# Shaping a nanobody against a GIY-YIG nuclease family protein

The starting design was a nanobody that lay across the strands and neighbouring helices of a GIY-YIG nuclease family protein from Chitinibacteraceae. All structures and binding outcomes described here were computed, not measured.

Target sequence: MQPWFVYILQCRDGSLYTGVAVDVAKRFAAHQAGKGAKYTRAHPPESIALTLPCINRSVAQKIEYAIKQLSVQQKRCWIAGDLTQLAGRFAQNEKGIWLEPSPCLVFEDIPIVVVSDQL

Starting nanobody: EVQLQESGGGLVQAGGSLRLSCAASGSISRYNSLGWYRQAPGKQREVVAVIGINGFTNYVDSVKGRFTISRDNAKNTVYLQMNSLKPEDTAVYYCNVYRAGGGGEDEWGKGTLVTVSS

Predicted starting complex, target first:
């Protein structure tokens, strides 16, 4: 079975769009055609920056919500492989599929990884 | 500072196969999304296939069952195996990785031309 995905799009103007889908390539094509979302009609997407497989739609939507609370800089750190923003809230199975949050999840101050500023 | 170089394009008859390679100057093991895109003359660049760090793939409908994306982290290379090629697959093919940090821009290769004759 195909998992649900959280995906992040890189838009032409440098902004990032977060969504969920079963078929990310089809969803991307819809966004490019102006049929995906109001935001991406105003901010055309250029590439798919991230796909995250999730066990089901509910988990994907929870992770989507968590990602949408991040600053653009935090999202970019995360796309680069810094998964600390999720590690205290969600687990992965052996295939790397994201699962329901831990029942014992404690509130965490996720460290902000300082990445290079615009130079 | 990842630089991407595509290879493997060329002229092929319909029904034929090609394998595209995209060699990266640095490690691709840290990227969560690697992809192939294509642009036919006069058309918008479109996604072809994407592969994540876990190996999960997504394909545009027009290539499903015919194309296979793969990654080899040890060789820092992304591949696109293209089978059962059709004239409508004719395009310049670009590989892409999303480069977080620095300027926050994705990185594109220079492209490799695939021409499928009928």
């Amino acid at each position: 079975m195909q998992p649900w995905f959280v995906y992040i799009l890189q838009c032409r103007d440098g902004s990032l769009y977060t969504g969920v889908a079963v078929d990310v390539a089809k969803r991307f094509a819809a966004h490019q055609a102006g049929k995906g979302a109001k935001y991406t009609r105003a901010h055309p997407p250029e590439s798919i920056a991230l796909t995250l497989p999730c066990i089901n739609r509910s988990v994907a939507q929870k992770i989507e919500y968590a990602i949408k609370q991040l600053s653009v800089q935090q999202k970019r750190c995360w796309i680069a492989g810094d998964l600390t923003q999720l590690a205290g809230r969600f687990a992965q199975n052996e295939k790397g599929i994201w699962l329901e949050p831990s029942p014992c999840l404690v509130f965490e101050d996720i460290p902000i990884v300082v990445v290079s500023d615009q130079l | 500072e990842v630089q991407l170089q595509e290879s493997g394009g060329g002229l092929v008859q319909a029904g034929g196969s090609l394998r595209l390679s995209c060699a990266a100057s640095g490690s691709i093991s840290r990227y969560n999304s690697l992809g192939w895109y294509r642009q036919a003359p006069g058309k918008q660049r479109e996604v072809v296939a994407v592969i994540g760090i876990n190996g999960f793939t997504n394909y545009v409908d027009s290539v499903k069952g015919r194309f296979t994306i793969s990654r080899d982290n040890a060789k820092n290379t992304v591949y696109l195996q293209m089978n059962s090629l059709k004239p409508e697959d004719t395009a310049v093919y670009y590989c892409n990785v999303y480069r977080a940090g620095g300027g926050g821009e994705d990185e594109w290769g220079k492209g490799t031309l695939v021409t499928v004759s009928s």

Residues are numbered sequentially along each chain, not by an antibody scheme. In the middle of the interface, binder Tyr37, Val47 and Val50 covered the patch around target Phe28 and Ile48. In the binder's CDR2, Phe56 rested against target Pro3, Phe5, Pro53 and Ile97, while Asn58 met target Val24. In CDR3, Tyr98 lay on target Gln10, Ala49 and Ile79.

Each candidate carried one or more swaps in the binder and was compared with its parent, the best design up to that point.

## CDR2 and CDR3 on either side of the target's strands

With Gly52Phe and Ala100Ser, predicted binding came out far weaker than for the parent. Gly52 had only grazed target Thr51, while Ala100 had nestled against target Arg76, Ile79 and Ala80. The candidate could not be placed reliably, so no new contacts explained the loss, and the starting design remained the parent.

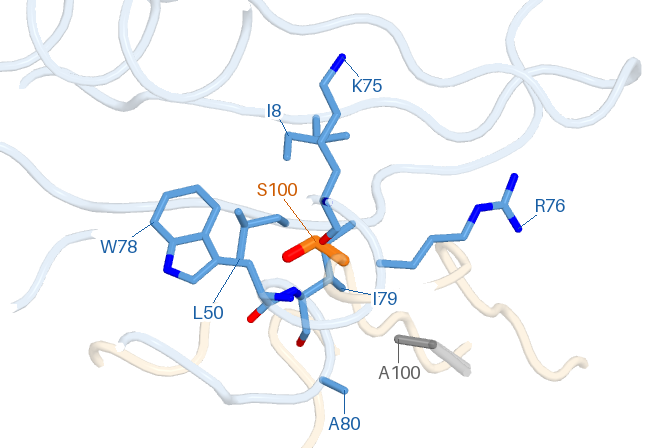
Ala100Ser overlaid on the parent's pose near target Arg76, Ile79 and Ala80, with the old side chain gray, the new one orange and target residues blue. Only one of the repeated predictions is pictured each time, with dashes for its possible hydrogen bonds; the text goes by what most predictions agree on, which may be fewer bonds.

The predicted effect of Asn58Ser, Tyr98Arg and Glu105Leu was improved binding. Asn58 had touched target Val24 and hydrogen-bonded to its backbone; the smaller serine bonded to target Asp23 and the backbones of Val24 and Ala25. Arg98 kept the tyrosine's contacts and added a hydrogen bond to target Ser47, but brought its positive charge near target Arg76. Position 105 made no lasting contact before or after. No swap could be credited alone, and all three passed into the new parent.

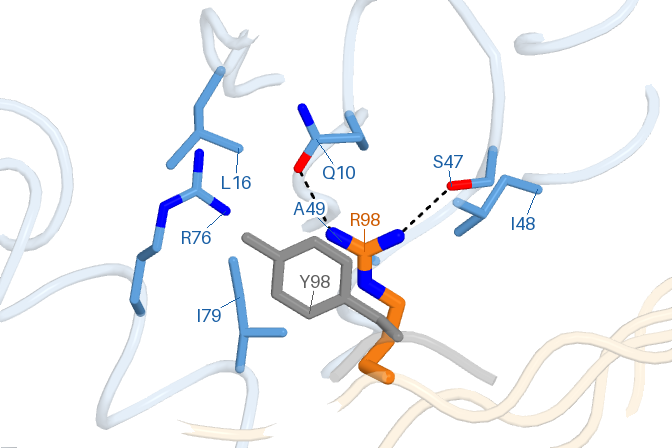
Tyr98Arg among target Gln10, Ser47, Ala49, Arg76 and Ile79.

The Arg98Tyr candidate was predicted to bind more tightly than that parent. The restored tyrosine lay on target Gln10, Ala49 and Ile79 and bonded to Ser47, while binder Asp106 took over the hydrogen bond to Gln10. A neutral ring probably suited this surface because it covered it without repelling target Arg76. This candidate became the parent, retaining Ser58 and Leu105.

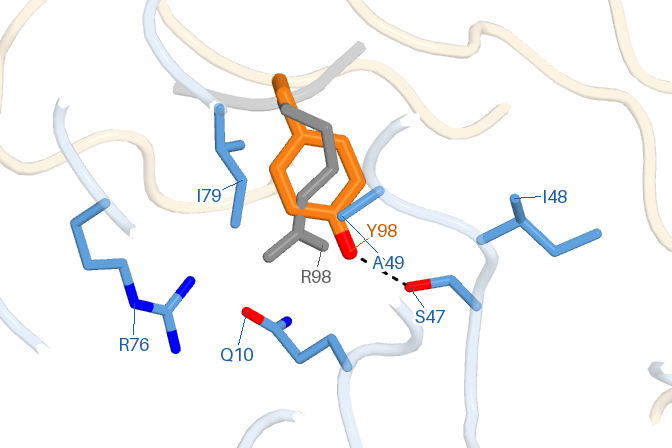
Arg98Tyr beside target Gln10, Ser47, Arg76 and Ile79.

## The surface around target Phe5 and Thr51

Owing to Ser33Thr and Phe56Ile, the modelled complex weakened greatly. Thr33 still touched target Ile48, but exchanged serine's contacts with Ala49 and Leu50 for a bond to the Thr51 backbone. Ile56 reached target Phe5 and Pro53 but no longer Pro3 or Ile97. Branching at position 33 may have disturbed the backbone pairing, or isoleucine may have been too small to replace the ring.

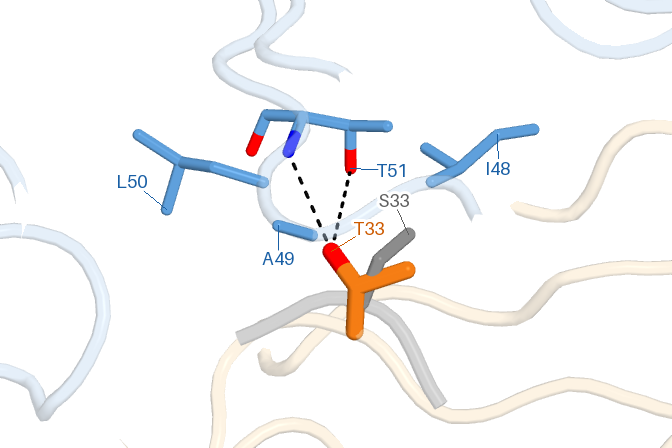
Ser33Thr along target Ile48, Ala49, Leu50 and Thr51.

Gly52Phe and Ala100Ser, tried again on the current parent, registered a predicted gain in affinity. Where glycine had offered no side chain, Phe52 packed against target Phe5, Val24 and Thr51. Position 100 only brushed target Ala80 before and after, so filling that largely nonpolar patch was the likelier cause, though it was not isolated. Both swaps were carried forward. The same pair had fared badly before Ser58 and Leu105 were present, showing how a swap's value can depend on its background.

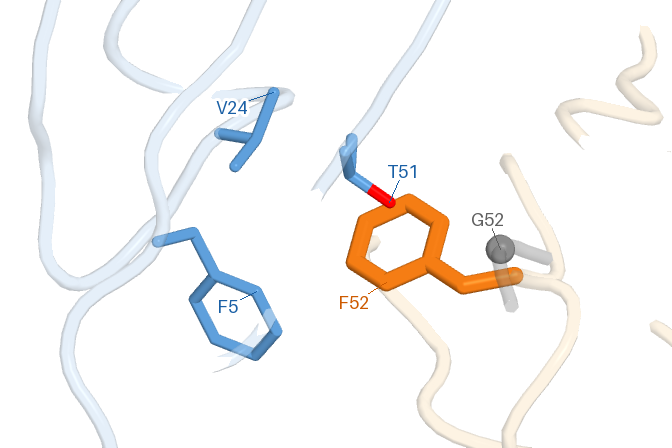
Gly52Phe facing target Phe5, Val24 and Thr51.

## CDR3 and the helix bearing target Arg76

For Asn32Leu, Asn54Tyr and Tyr98Met, binding was expected to fall sharply. Both asparagines had touched the target only lightly, whereas Tyr98 had combined packing with hydrogen bonds to target Gln10 and Ser47. Methionine lacks both ring and hydroxyl, but no dependable pose emerged to test that explanation.

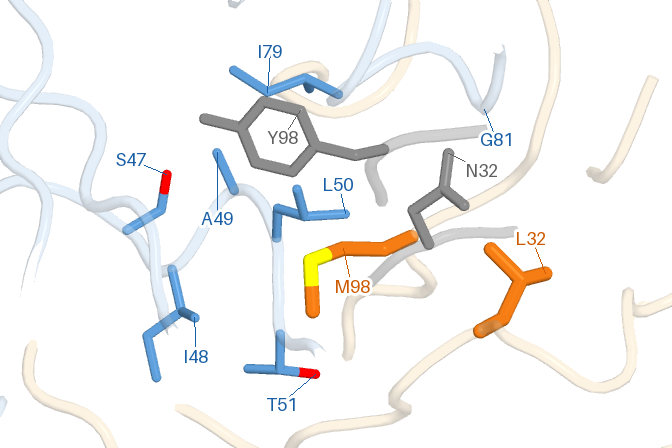
Tyr98Met and Asn32Leu near target Ser47, Ala49, Leu50 and Ile79.

With Leu105Lys, computed binding came out much weaker than for the parent. Leucine had skimmed target Arg76, and lysine found no stable partner. Binder Tyr98 moved its hydrogen bond from target Ser47 to Arg76, and binder Tyr37 lost its packing on Ser47. Repulsion from Arg76 may have contributed, though the sparse contacts at position 105 hardly explained so large a loss.

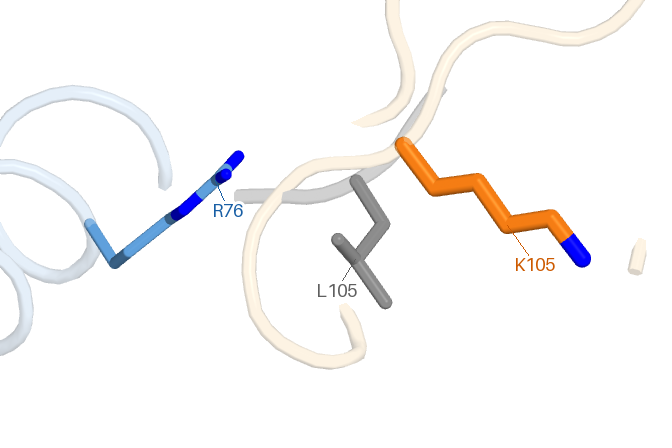
Leu105Lys beside target Arg76.

The modelled effect of Tyr98Leu and Ser100Val was greatly reduced binding. Leucine could not supply tyrosine's hydrogen bonds to target Gln10 and Ser47, and valine added a branch where serine had just reached target Ala80. Without a trustworthy pose, the cause stayed uncertain.

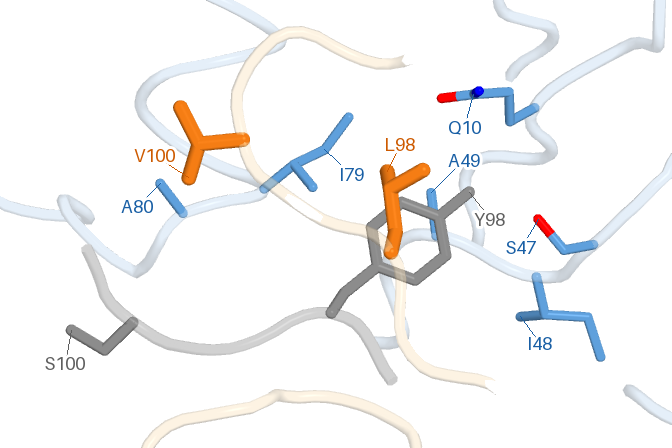
Tyr98Leu and Ser100Val with target Gln10, Ser47, Ile79 and Ala80.

The Ser100Leu candidate was predicted to bind less tightly than the parent. Like serine, leucine only grazed target Ala80, so its larger hydrophobic side chain apparently found nowhere to bury itself. Hydrogen bonds appeared elsewhere, and the contacts did not clearly account for the decline.

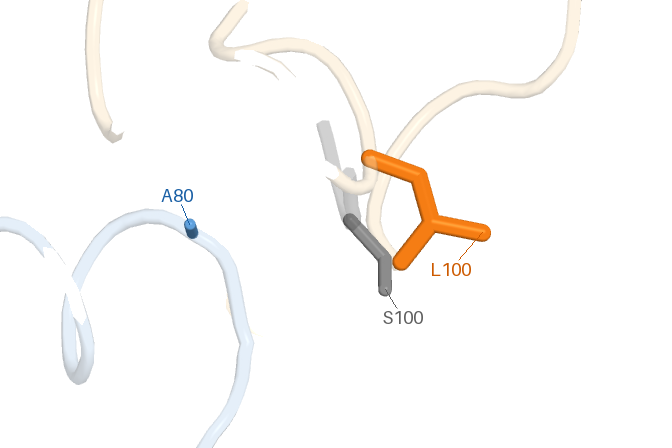
Ser100Leu next to target Ala80.

Owing to Asn54Asp, Tyr98Pro and Gly101Met, the computed complex weakened severely. Asn54 had been at the fringe near target Lys95 and Gly96, and Gly101 near target Ala80. Proline removed the well-packed Tyr98 ring and may have distorted the backbone, but the candidate had no reliable placement to inspect.

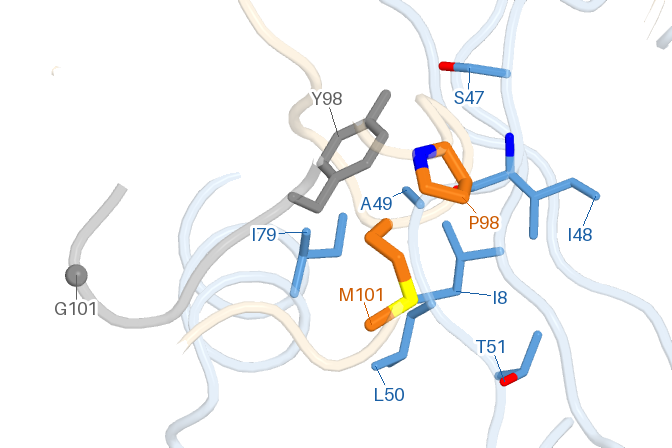
Tyr98Pro and Gly101Met overlaid on the parent's pose near target Ser47, Ala49 and Ile79.

## The helix start at target Asp23 to Ala25

Ser58Asn registered a large predicted loss of affinity. Serine's hydrogen bonds to target Asp23 and the Ala25 backbone gave way to a bond with the Val24 backbone, and binder Phe52 lost its packing on Val24. This lone reversal showed that Ser58 mattered in this parent. Its short side chain probably both fitted the helix start and left room for the ring, which could explain why Gly52Phe had first fared poorly alongside Asn58.

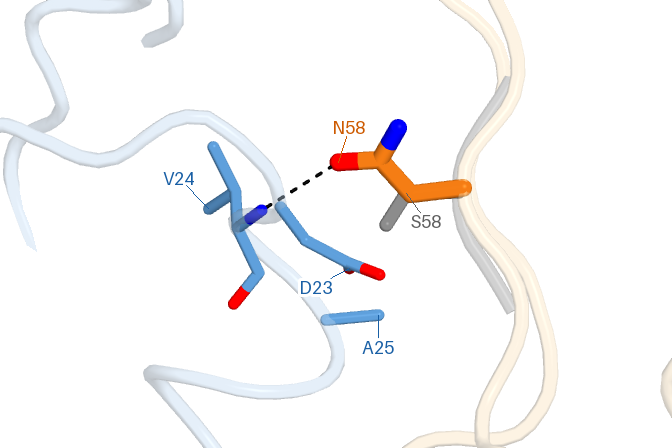
Ser58Asn at target Asp23, Val24 and Ala25.

For Phe52Asp, Ser58Asp and Ser100Ala, binding was expected to drop steeply. No credible pose was found. In the parent's arrangement, Asp52 would have put a charge against nonpolar target Phe5 and Val24, and Asp58 would have faced the like charge of target Asp23. Either seemed costlier than the small change at position 100.

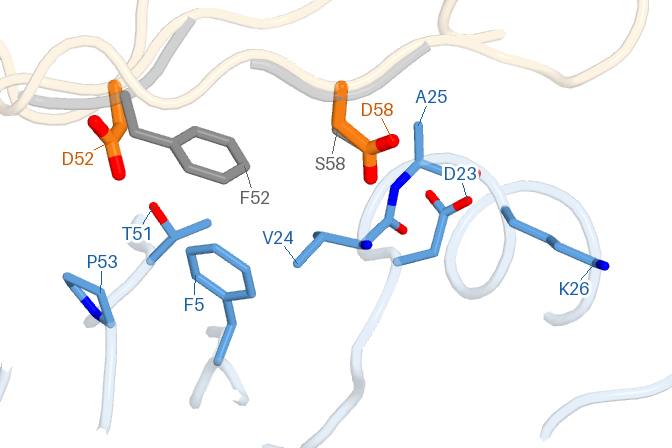
Ser58Asp and Phe52Asp overlaid on the parent's pose near target Phe5, Asp23, Val24 and Thr51.

## Along the target strand from Glu46 to Thr51

With Gly104Tyr and Asp106His, predicted binding came out far weaker. Gly104's backbone bond to target Arg76 disappeared, while the tyrosine leaned on Arg76 and Ile79 and bonded to target Gln10. His106 replaced aspartate's bond to Gln10 with packing there and a bond to target Glu46. The added contacts did not help, perhaps because the loop depended on glycine's flexibility or aspartate's charge.

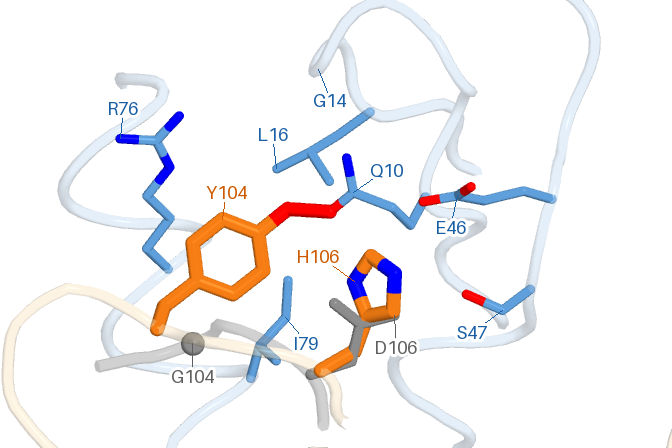
Gly104Tyr and Asp106His among target Gln10, Glu46, Arg76 and Ile79.

The computed effect of Asn32Glu, Ser33Arg and Phe56Val was much poorer binding. The nanobody adopted a different pose, with Glu32 against target Gln92 and Leu99. Arg33 left serine's place on target Ile48 to bond with the backbones of Arg89 and Phe90, and Val56 kept none of phenylalanine's packing. The new contacts apparently could not make up for the old ones.

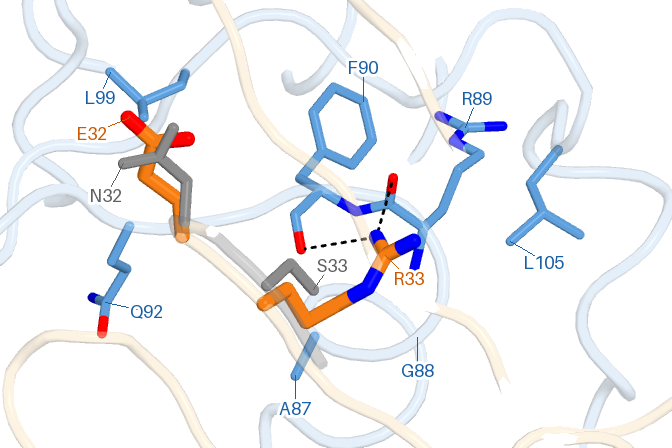
Ser33Arg and Asn32Glu near target Arg89, Phe90, Gln92 and Leu99, with the parent overlaid on the candidate's pose.

The candidate carrying Phe52Tyr, Ser58Val and Tyr59Trp was predicted to bind far less tightly. Tyr52 left target Phe5 and Val24 and hydrogen-bonded to Thr51 and the Ile48 backbone. Val58 traded serine's hydrogen bonds for packing on target Ala25 and Thr51, while position 59 stayed peripheral. Binder Phe56 also lost target Pro3, Pro53 and Ile97, suggesting that CDR2 had shifted.

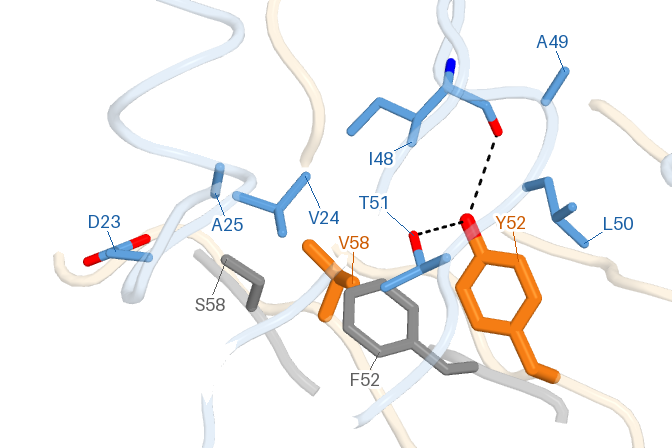
Phe52Tyr and Ser58Val with target Asp23, Ala25, Ile48 and Thr51.

Owing to Phe52Tyr alone, the modelled complex weakened drastically. The only addition was a hydroxyl, yet the binder could no longer be placed with confidence. The patch formed by target Phe5, Val24 and Thr51 probably lacked room or a polar partner at the ring's tip.

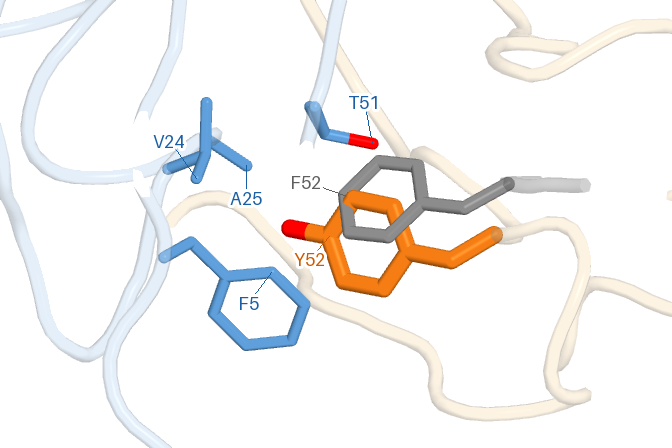
Phe52Tyr beside target Phe5, Val24, Ala25 and Thr51.

Ser58Ile, Tyr59Ile and Tyr98Lys registered a steep fall in predicted affinity. Tyr59 had made little contact, but Ile58 removed the hydroxyl that bonded to target Asp23, and Lys98 would have returned positive charge to the vicinity of target Arg76. With no convincing pose, both explanations remained inferences.

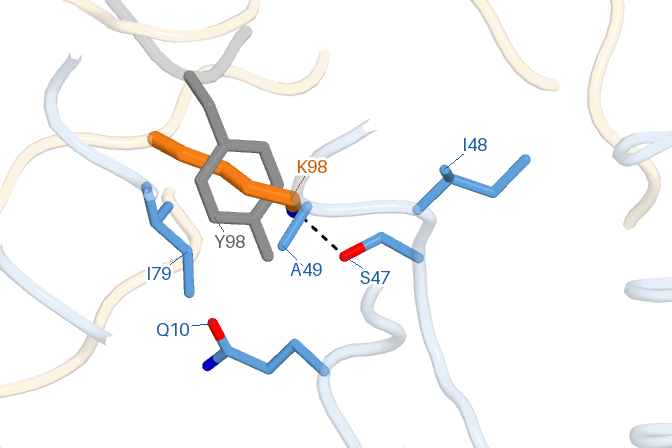
Tyr98Lys near target Gln10, Ser47, Ala49 and Ile79.

For Ser33Ala and Asn96Thr, binding was expected to fall far below the parent's. Ser33 had rested on target Ile48, and Asn96 had scarcely reached target Ser47. The candidate gave no reliable pose, and those modest contacts did not explain the size of the loss.

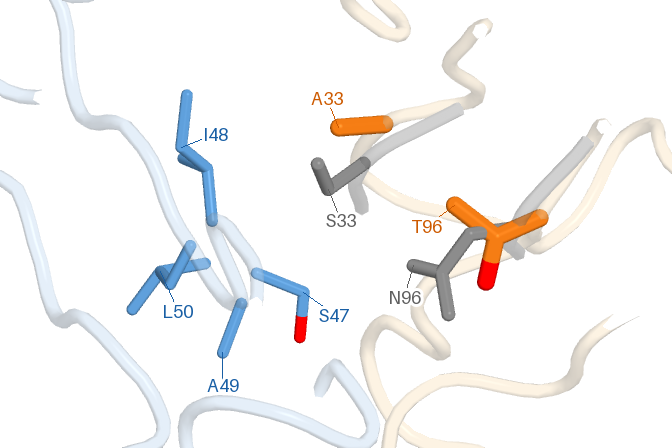
Ser33Ala and Asn96Thr overlaid on the parent's pose along target Ser47, Ile48, Ala49 and Leu50.

## The whole interface

The best design carried Gly52Phe, Asn58Ser, Ala100Ser and Glu105Leu. It was predicted to bind far better than the starting design, with a confidently modelled interface.

Final nanobody: EVQLQESGGGLVQAGGSLRLSCAASGSISRYNSLGWYRQAPGKQREVVAVIFINGFTSYVDSVKGRFTISRDNAKNTVYLQMNSLKPEDTAVYYCNVYRSGGGGLDEWGKGTLVTVSS

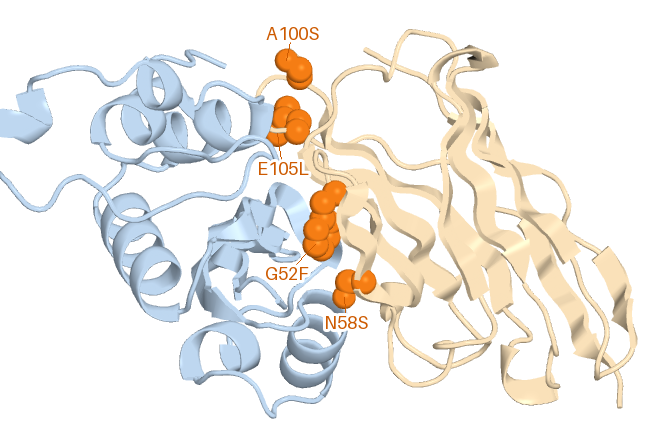
The whole final complex, with the target pale blue, the binder pale orange and side chains that differ from the start as orange spheres.

The predictions favored aromatic side chains flanking the binder's central Tyr37, Val47 and Val50, which were never varied. Phenylalanine at 52 covered target Phe5, Val24 and Thr51, and phenylalanine at 56 spanned target Pro3, Phe5, Pro53 and Ile97. Tyrosine at 98 joined packing on target Ala49 and Ile79 with hydrogen bonds to Gln10 and Ser47. A small hydroxyl side chain at 58 suited target Asp23 and the adjoining helix start.

Single swaps argued against tyrosine at binder position 52, asparagine at 58, leucine at 100, and positive charge at 98 or 105 near target Arg76. Less directly, the grouped swaps favored keeping binder Ser33, Phe56, Gly104 and Asp106, and avoiding acidic side chains at 52 and 58.